# Designing an antibody against a lactococcin 972 family bacteriocin

The target is a lactococcin 972 family bacteriocin from Streptomyces.

Target sequence: MVAINIDGSSPVRPLTVKDVGGGTWSYGTTLSGTTKTCYSNYIHQSKEHSATAKMADYSKKVTEVAGVWANAKVGASPGSTCYTYWATY

Starting antibody Fv, numbered sequentially along each chain: VH: QVQLQQSDAELVKPGASVKISCKASGYTFIFYSIHWAKQKPEQGLEWIGYIFPLNDKTKYNEKFKGKATLTADKSSSTAYMQLNSLTSEDSAVYFCKRNPDGHWGQGTTLTVSS VL: DIQMTQSPASLSVSVGETVTITCRASENIRNRLAWYQQKQGKSPQLLVYAASKLADGVPSRFSGSGSGTQYSLKINSLQSEDFGSYYCQHDYDLPWTFGGGTRLEIK

Structure prediction before any mutation:
């Protein structure tokens, strides 16, 4: 088994996974060169849901139907603070 | 390529239990839920429940609570459905399916006969 | 539970004809509707998802339409390989439910 980022882009350590709101939330940051990536991935098996990643002036919200991963990510300079959110509807 | 390979057909006696397997390949097993369905010729398709292998979360159709138990083995990328206290009403073809897309196993025929 | 009412239950038609199969959901399912084809002895095969999007490899003579509670599958210029059973299924909420099916037979 390979530990991977849920959005499937690159191996990421650590993979942070938390059971919240009845769904599964994976969030955190990665660093590649001079770019810090802020990601928020959320899945709820029975409700419409969303994930949001915000960092610096960048924001991405992804909304998905039940059973589909909502994967949101944004990139900015490494000194920026990553804010991540989830929601169900 | 995504594949779901189910275990072979079963012929069992009333009152027994059976465990049907669904071996997944071609994708990262823990990131997709596996759903199970029952099909009888005259009754169509019924949803049984799902398991999410990442955290072993399950949900069941109320009709199948106590009848079906869903488990997953991450090391072998295999989902299982155990059916208990079998009766002739459990004779059917059972399918596993990966959510959210349309990848189905080939089906497992269960025949419960005295 | 959301009930799916599928019609007709069976249909006898000739190659080359156009067929429409319908599903009514008991509540708004927001286009979370799939259509499956099933040949005897085989697993269901996805034709349409999200009410109107064709699955990969599905011929363009198949089309899905509808919204809210009313959905349709249309097959233009029926081919011999299209005979079999068809099912609608919603994945809007749990439990998932299926329509009763439509058996499409050669006349």
């Amino acid at each position: 088994m390979v530990a991977i980022n849920i959005d499937g882009s690159s191996p990421v350590r650590p993979l942070t996974v938390k059971d919240v709101g009845g769904g599964t939330w994976s969030y955190g940051t990665t660093l590649s060169g001079t770019t810090k990536t802020c990601y928020s991935n959320y899945i709820h098996q029975s409700k419409e849901h969303s994930a949001t990643a915000k960092m610096a002036d960048y924001s991405k919200k992804v909304t998905e139907v039940a059973g589909v991963w909502a994967n949101a990510k944004v990139g900015a300079s490494p000194g920026s603070t990553c804010y991540t959110y989830w929601a169900t509807y | 390529q995504v594949q779901l390979q189910q275990s072979d057909a079963e012929l069992v006696k009333p009152g027994a239990s059976v465990k049907i397997s669904c071996k997944a390949s071609g994708y990262t097993f823990i990131f997709y839920s596996i759903h199970w369905a029952k099909q009888k010729p005259e009754q169509g398709l019924e949803w049984i429940g799902y398991i999410f292998p990442l955290n072993d979360k399950t949900k069941y159709n109320e009709k199948f609570k106590g009848k079906a138990t869903l488990t997953a083995d991450k090391s072998s990328s295999t989902a299982y459905m155990q059916l208990n206290s079998l009766t002739s009403e459990d004779s059917a073809v059972y399918f596993c399916k990966r959510n959210p897309d349309g990848h189905w196993g080939q089906g497992t025929t269960l025949t419960v006969s005295s | 539970d959301i009930q799916m009412t599928q019609s007709p239950a069976s249909l006898s038609v000739s190659v080359g004809e156009t067929v429409t199969i319908t599903c009514r959901a008991s509540e708004n399912i927001r286009n979370r509707l799939a259509w499956y084809q099933q040949k005897q002895g085989k697993s269901p095969q996805l034709l349409v998802y999200a009410a109107s999007k064709l699955a990969d490899g599905v011929p363009s003579r198949f089309s899905g339409s509808g919204s809210g509670t009313q959905y349709s599958l249309k097959i233009n210029s029926l081919q011999s390989e299209d005979f079999g059973s068809y099912y609608c299924q919603h994945d809007y909420d749990l439990p998932w439910t299926f329509g009763g099916g439509t058996r499409l037979e050669i006349k």

All structures and binding changes here are computed predictions, not laboratory measurements.

## Around target Gln45 and Ile43

Design 1 carries heavy-chain Tyr50Thr and is predicted to destabilize the complex severely. In the starting design, this CDR-H2 tyrosine lies against target Gln45; with threonine, no reliable binding arrangement emerges. A broad ring can cover a glutamine side chain, whereas threonine is probably too short. The starting design remains the running best.

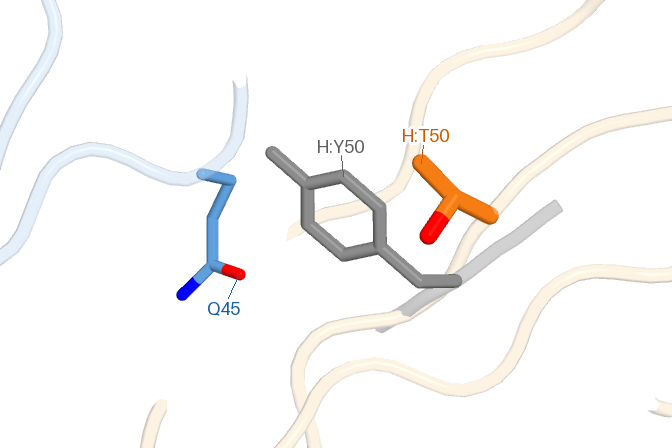
Heavy-chain Tyr50Thr beside target Gln45, with the old side chain gray, the new one orange and target residues blue. Each close-up shows one of several predicted models, with close polar atoms joined by dashes; the text counts only contacts that most of the models share.

Design 2 combines heavy-chain Phe52Met, Asn99Ile and Pro100Asp. Computed binding goes down sharply. Phe52 rests on target Ile43 and Trp69, while in CDR-H3, Asn99 grazes target Gln45, Ala66 and Gly67, and Pro100 meets target Val68. Losing a ring or placing a charge beside valine could each be costly, but the uncertain model cannot separate the mutations.

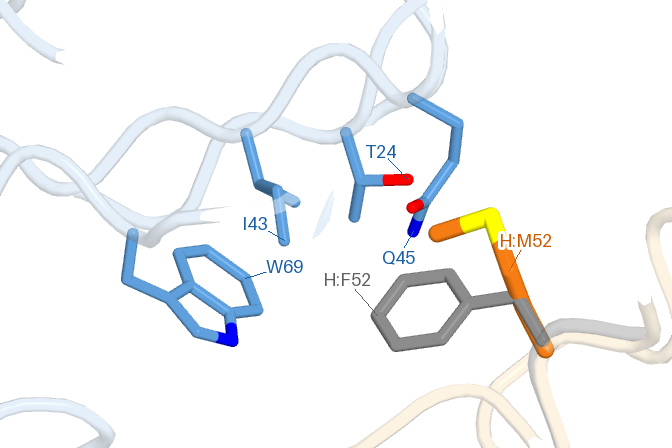
Heavy-chain Phe52Met overlaid on the earlier pose, near target Ile43 and Trp69.

With heavy-chain Ser33His, Tyr50Pro and Leu54Val, design 3 greatly underperforms in silico. Ser33 hydrogen-bonds to target Gln45, Tyr50 covers that same residue, and Leu54 leans on target Trp69. Both partners of Gln45 change at once, and proline may also distort the antibody backbone, so no single cause stands out.

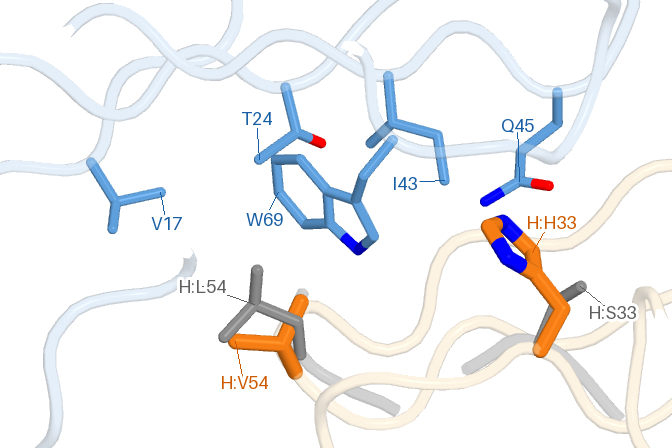
Heavy-chain Ser33His and Leu54Val overlaid on the earlier pose, near target Gln45 and Trp69.

Design 4 introduces heavy-chain Pro53Leu and Lys57Ser with light-chain Asp93Glu, a set expected to reduce affinity substantially. Lys57 hydrogen-bonds to the backbone of target Gly22, a reach serine probably lacks. Light-chain Asp93 only brushes target Ser46. Pro53 has no consistent target contact, though it may hold CDR-H2 in shape.

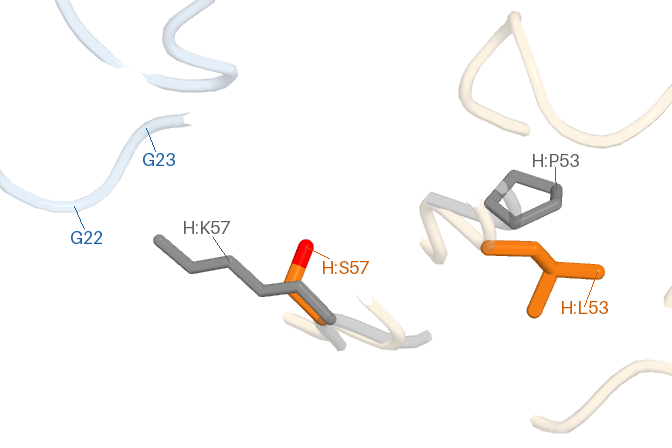
Heavy-chain Lys57Ser and Pro53Leu, with target Gly22 and Gly23.

Heavy-chain Phe52Ile is the sole mutation in design 5, and it is predicted to be very harmful. The model no longer places the antibody with any certainty. Isoleucine is hydrophobic too, so the fit against target Ile43 and Trp69 seems to depend on the size and flat shape of phenylalanine.

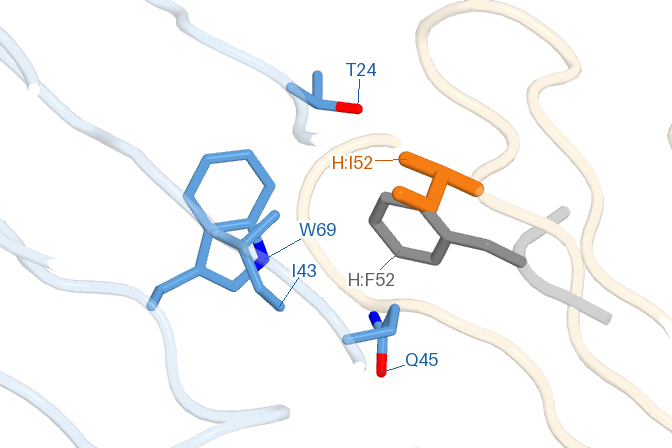
Heavy-chain Phe52Ile near target Ile43 and Trp69.

## The light-chain edge and the surroundings of target Trp69

Design 6 makes light-chain Arg32Thr, and computed binding falls steeply. This CDR-L1 arginine sits against target Val65. Arginine has a long hydrocarbon stem as well as a charged tip, and threonine probably cannot span the same gap.

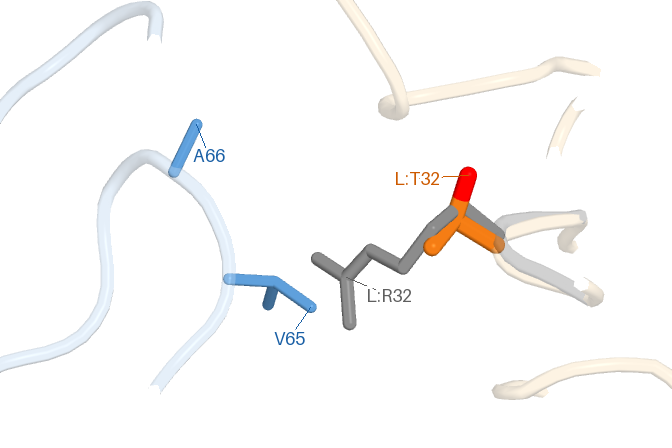
Light-chain Arg32Thr overlaid on the earlier pose, beside target Val65 and Ala66.

In design 7, heavy-chain Thr28His and Phe52Val join light-chain Tyr92Ser. The combination is predicted to destabilize the complex markedly. Heavy-chain Thr28 makes no lasting target contact, and light-chain Tyr92 hardly reaches target Ser46. Given design 5, losing the Phe52 ring is the likeliest cause, although the others may contribute.

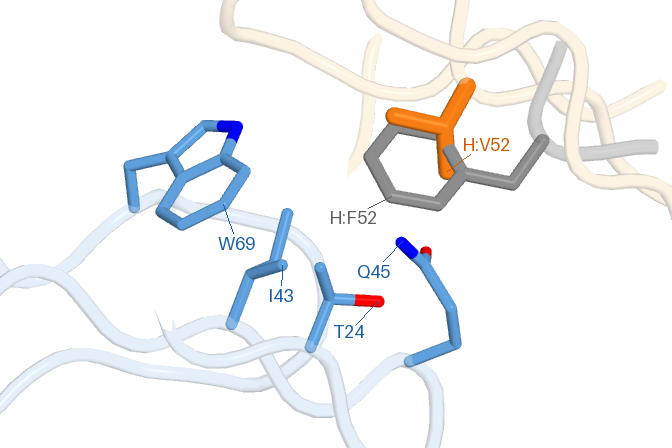
Heavy-chain Phe52Val near target Ile43 and Trp69.

Design 8 pairs heavy-chain Ser33Trp with Asn55Leu and underperforms badly in silico. Ser33 and Asn55 hydrogen-bond to target Gln45 and Thr24, respectively. The leucine side chain cannot form such a bond, and tryptophan may be too bulky for a place that serine fills. Either could explain the result.

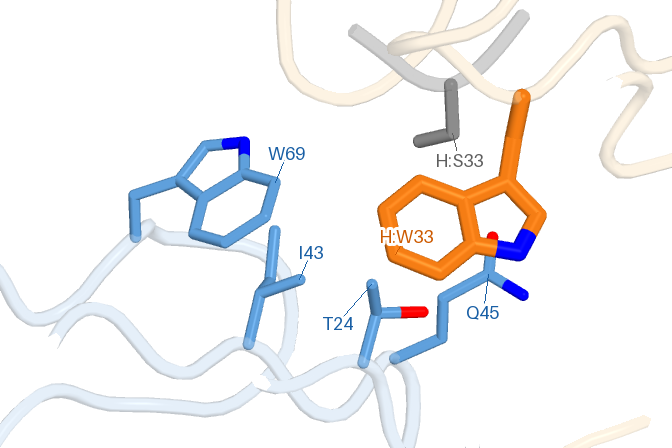
Heavy-chain Ser33Trp near target Thr24, Gln45 and Trp69.

Heavy-chain Phe31Arg and Leu54Gln, in design 9, are together expected to reduce affinity. Phe31 lies on target Ile4 and Ile6 and hydrogen-bonds through the backbone to target Trp69, which Leu54 also contacts. Polar replacements plausibly suit these nonpolar surfaces less well, but the model is too uncertain to show where they settle.

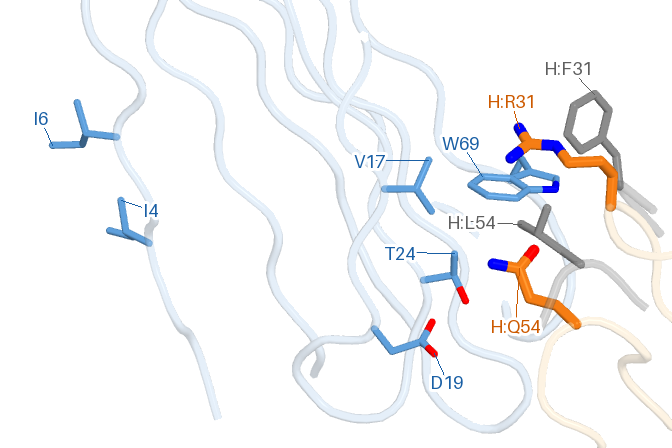
Heavy-chain Phe31Arg and Leu54Gln near target Ile4, Ile6 and Trp69.

Design 10 has heavy-chain Phe31Tyr and Ser33Lys. Computed binding goes down by a wide margin. Tyrosine keeps the ring that meets target Ile4 and Ile6 but adds a hydroxyl, while lysine puts a long, charged side chain where serine bonds to target Gln45. The second change looks more disruptive, though it is not isolated. The running best is still the starting design.

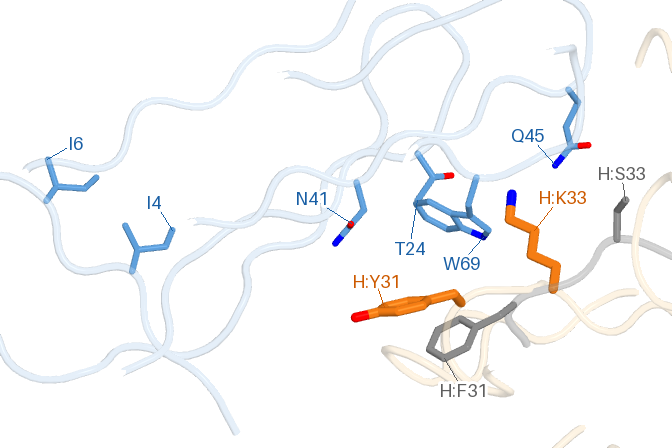
Heavy-chain Phe31Tyr and Ser33Lys near target Ile4, Ile6 and Gln45.

## Around target Gly67 and Ser46

Design 11 combines heavy-chain Tyr32Arg and Asn99Ile, and is expected to enhance affinity. Tyr32 has no regular target partner, whereas Arg32 hydrogen-bonds to the backbone of target Gly67. Ile99 settles against that same glycine, which Asn99 only grazes. The antibody shifts position, and light-chain Trp96 gains contact with target Ser46. Lacking a side chain, glycine leaves its backbone accessible, which may suit both mutations. Both carry forward in the new running best.

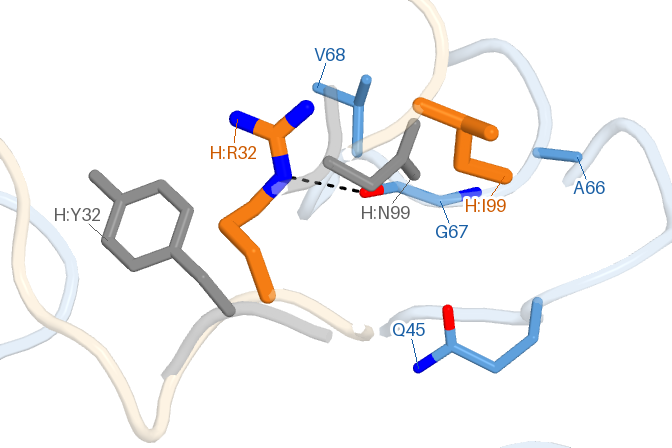
Heavy-chain Asn99Ile and Tyr32Arg beside target Ala66, Gly67 and Val68.

Design 12 adds heavy-chain Ser33Glu, which is predicted to be strongly harmful. Glutamate could in principle hydrogen-bond to target Gln45 as serine does, yet no dependable pose results. Histidine, tryptophan, lysine and glutamate differ in charge but are all larger than serine, suggesting that space is limited here.

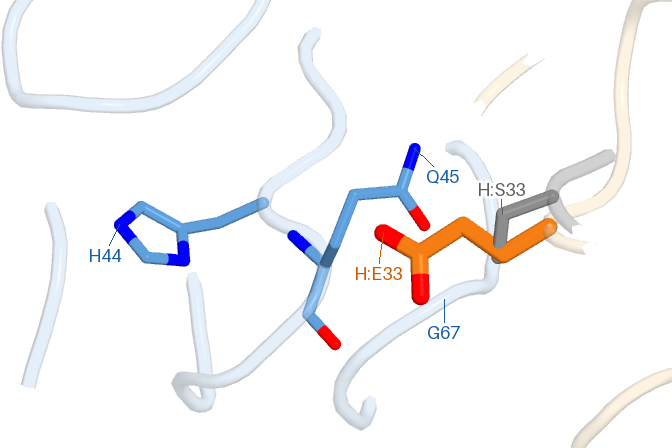
Heavy-chain Ser33Glu overlaid on the earlier pose, near target His44, Gln45 and Gly67.

Heavy-chain Arg32Tyr and light-chain Trp96Phe make up design 13, which greatly underperforms the running best in silico. The reversion removes the arginine that bonds to target Gly67, and phenylalanine offers target Ser46 a smaller ring. Two contacts gained in design 11 are disturbed together, so their shares are unclear.

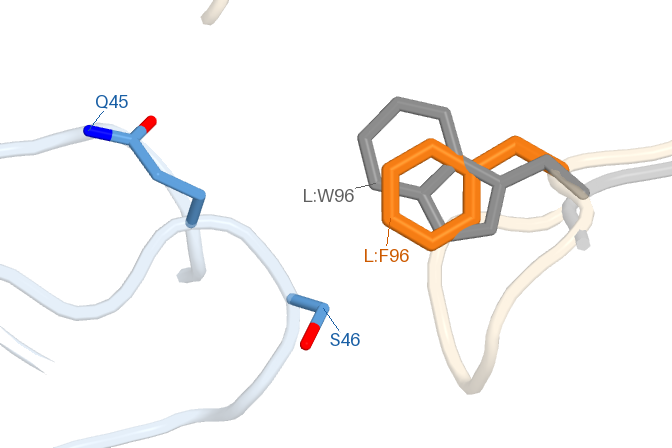
Light-chain Trp96Phe beside target Gln45 and Ser46.

## The target strands bearing Asp19 and Thr24

Design 14 makes one mutation, heavy-chain Asn55Arg, and is predicted to stabilize the complex. In design 11, Asn55 hydrogen-bonds to target Asp19 and Thr24. Arginine instead forms a salt bridge with Asp19 and lies across target Val17 and Thr24. Both parts of the side chain appear useful: the tip complements an acid while the stem covers the neighboring surface. This becomes the running best.

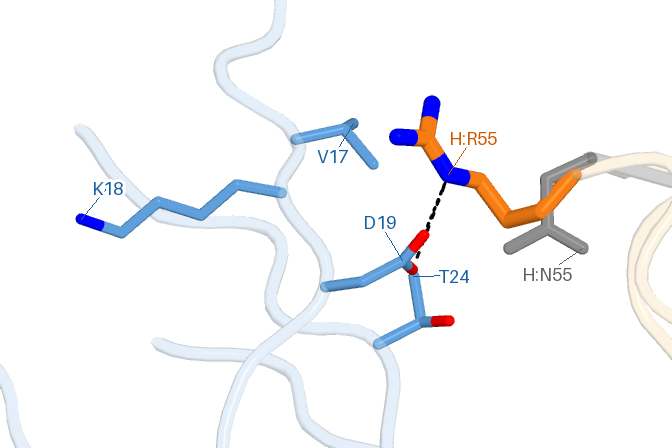
Heavy-chain Asn55Arg with target Val17, Asp19 and Thr24.

Design 15 changes three CDR-H2 residues through heavy-chain Phe52Thr, Arg55Phe and Lys57Ser. Computed binding drops drastically. Gone are the ring that now rests on target Thr24 and Ile43, the charge paired with target Asp19, and the lysine reaching target Gly22. Any of these losses could matter, and the model offers no trustworthy replacement contacts.

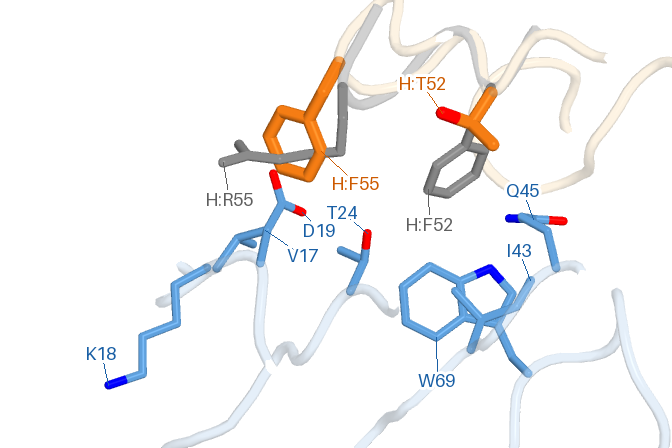
Heavy-chain Arg55Phe and Phe52Thr overlaid on the earlier pose, near target Asp19, Thr24 and Ile43.

## The target loop from Val65 to Trp69

Design 16 makes heavy-chain Arg32Tyr by itself, a mutation expected to reduce affinity. Tyrosine finds target Trp69, but the hydrogen bond to the Gly67 backbone disappears. Heavy-chain Pro100 also loses target Val65, and light-chain Trp96 loses target Ser46. This isolates a contribution from heavy-chain Arg32, which seems to position the antibody so that other contacts can form. Design 14 remains the running best.

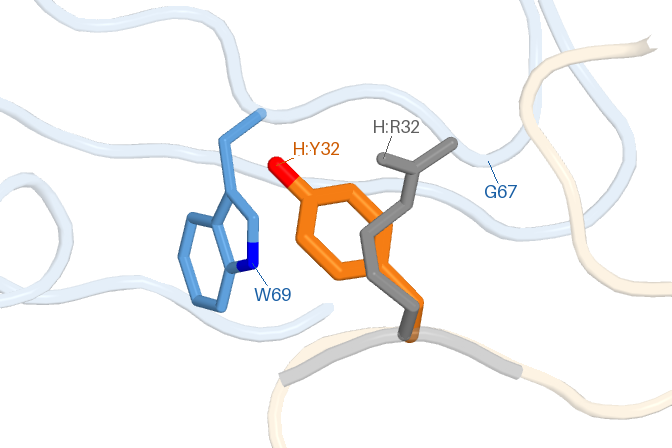
Heavy-chain Arg32Tyr near target Gly67 and Trp69, with the old binder overlaid on the new pose.

Design 17 brings together heavy-chain Lys57His and Pro100Asn with light-chain Asp91Ile, and it outperforms the running best in silico. His57 trades the bond to target Gly22 for one to target Asp19. Asn100 keeps proline's contact with target Val65, gives up Val68, and hydrogen-bonds to the backbone of target Ala66, which proline's side chain cannot do. Light-chain Ile91 only skims target Ser46 and Ala66.

Elsewhere, light-chain Arg32 gains a hydrogen bond to the backbone of target Tyr89, and light-chain Tyr49, a framework residue, meets target Val65. Heavy-chain Ile99 loses target Gly67, and light-chain Leu94 loses target Ser46. The new polar contacts may outweigh these losses, but no mutation can take sole credit. All three pass into the running best.

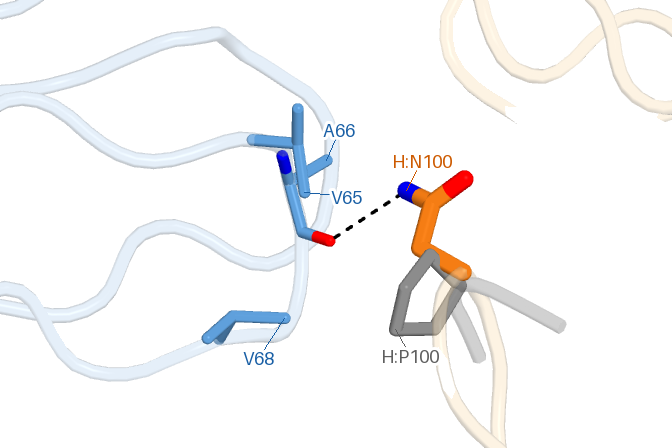
Heavy-chain Pro100Asn beside target Val65, Ala66 and Val68.

Design 18 carries heavy-chain Phe52Leu and Asn100Tyr with light-chain Tyr92Phe, and is predicted to destabilize the complex heavily. Leucine removes the ring from target Thr24 and Ile43, while Tyr100 replaces the amide bonded to target Ala66. Light-chain Tyr92 has only a marginal contact with target Ser46, so the heavy-chain mutations are the likelier causes.

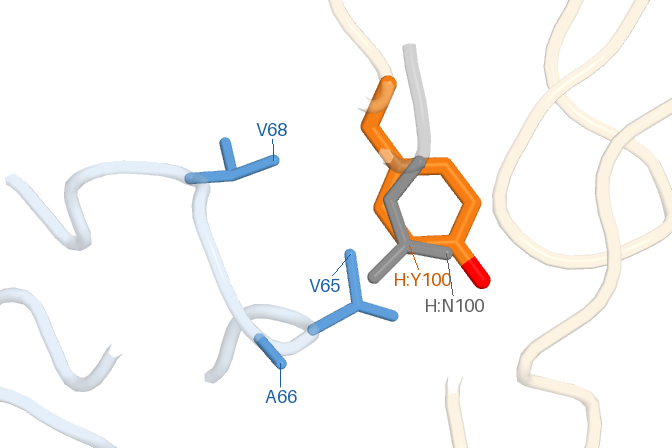
Heavy-chain Asn100Tyr beside target Val65, Ala66 and Val68.

## The interface as a whole

Design 17 is the best overall, with a confidently modelled interface and predicted binding far above that of the start. It contains heavy-chain Tyr32Arg, Asn55Arg, Lys57His, Asn99Ile and Pro100Asn, plus light-chain Asp91Ile.

Its sequence: VH: QVQLQQSDAELVKPGASVKISCKASGYTFIFRSIHWAKQKPEQGLEWIGYIFPLRDHTKYNEKFKGKATLTADKSSSTAYMQLNSLTSEDSAVYFCKRINDGHWGQGTTLTVSS VL: DIQMTQSPASLSVSVGETVTITCRASENIRNRLAWYQQKQGKSPQLLVYAASKLADGVPSRFSGSGSGTQYSLKINSLQSEDFGSYYCQHIYDLPWTFGGGTRLEIK

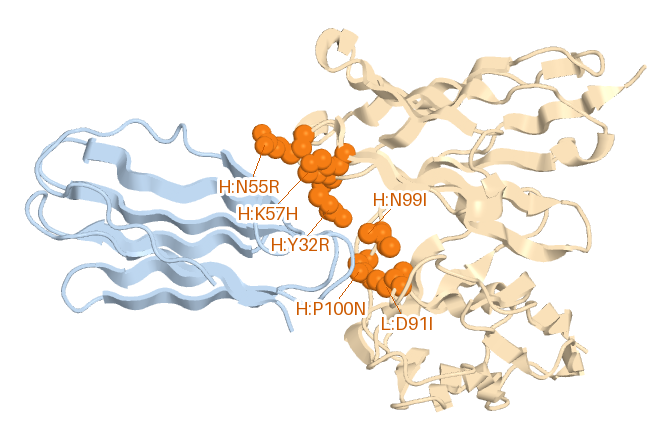
The whole final complex, with the target pale blue, the antibody pale orange and side chains that differ from the start as orange spheres.

The predictions favor keeping aromatic rings at heavy-chain Tyr50, against target Gln45, and Phe52, against target Thr24 and Ile43, with a small hydrogen-bonding serine at heavy-chain 33. Heavy-chain Phe31 and Leu54 attend to target Trp69, and light-chain Trp96 covers target Gln45 and Ser46, though none of these three is tested alone.

Around that center, the predictions favor long or polar side chains that reach target Asp19 and exposed backbone. Arginines at heavy-chain 55, for Asp19, and heavy-chain 32, for Gly67, have direct support from single mutations, as does keeping light-chain Arg32, which ends up bonded to target Tyr89. Heavy-chain His57 and Asn100 supply further hydrogen bonds, with support only as part of a group.

The changes to avoid, by these predictions, are replacing either central ring with a nonaromatic residue, enlarging heavy-chain Ser33, and shortening light-chain Arg32. The target appears to favor a closely fitted aromatic center, surrounded by hydrogen bonds and a well-placed positive charge.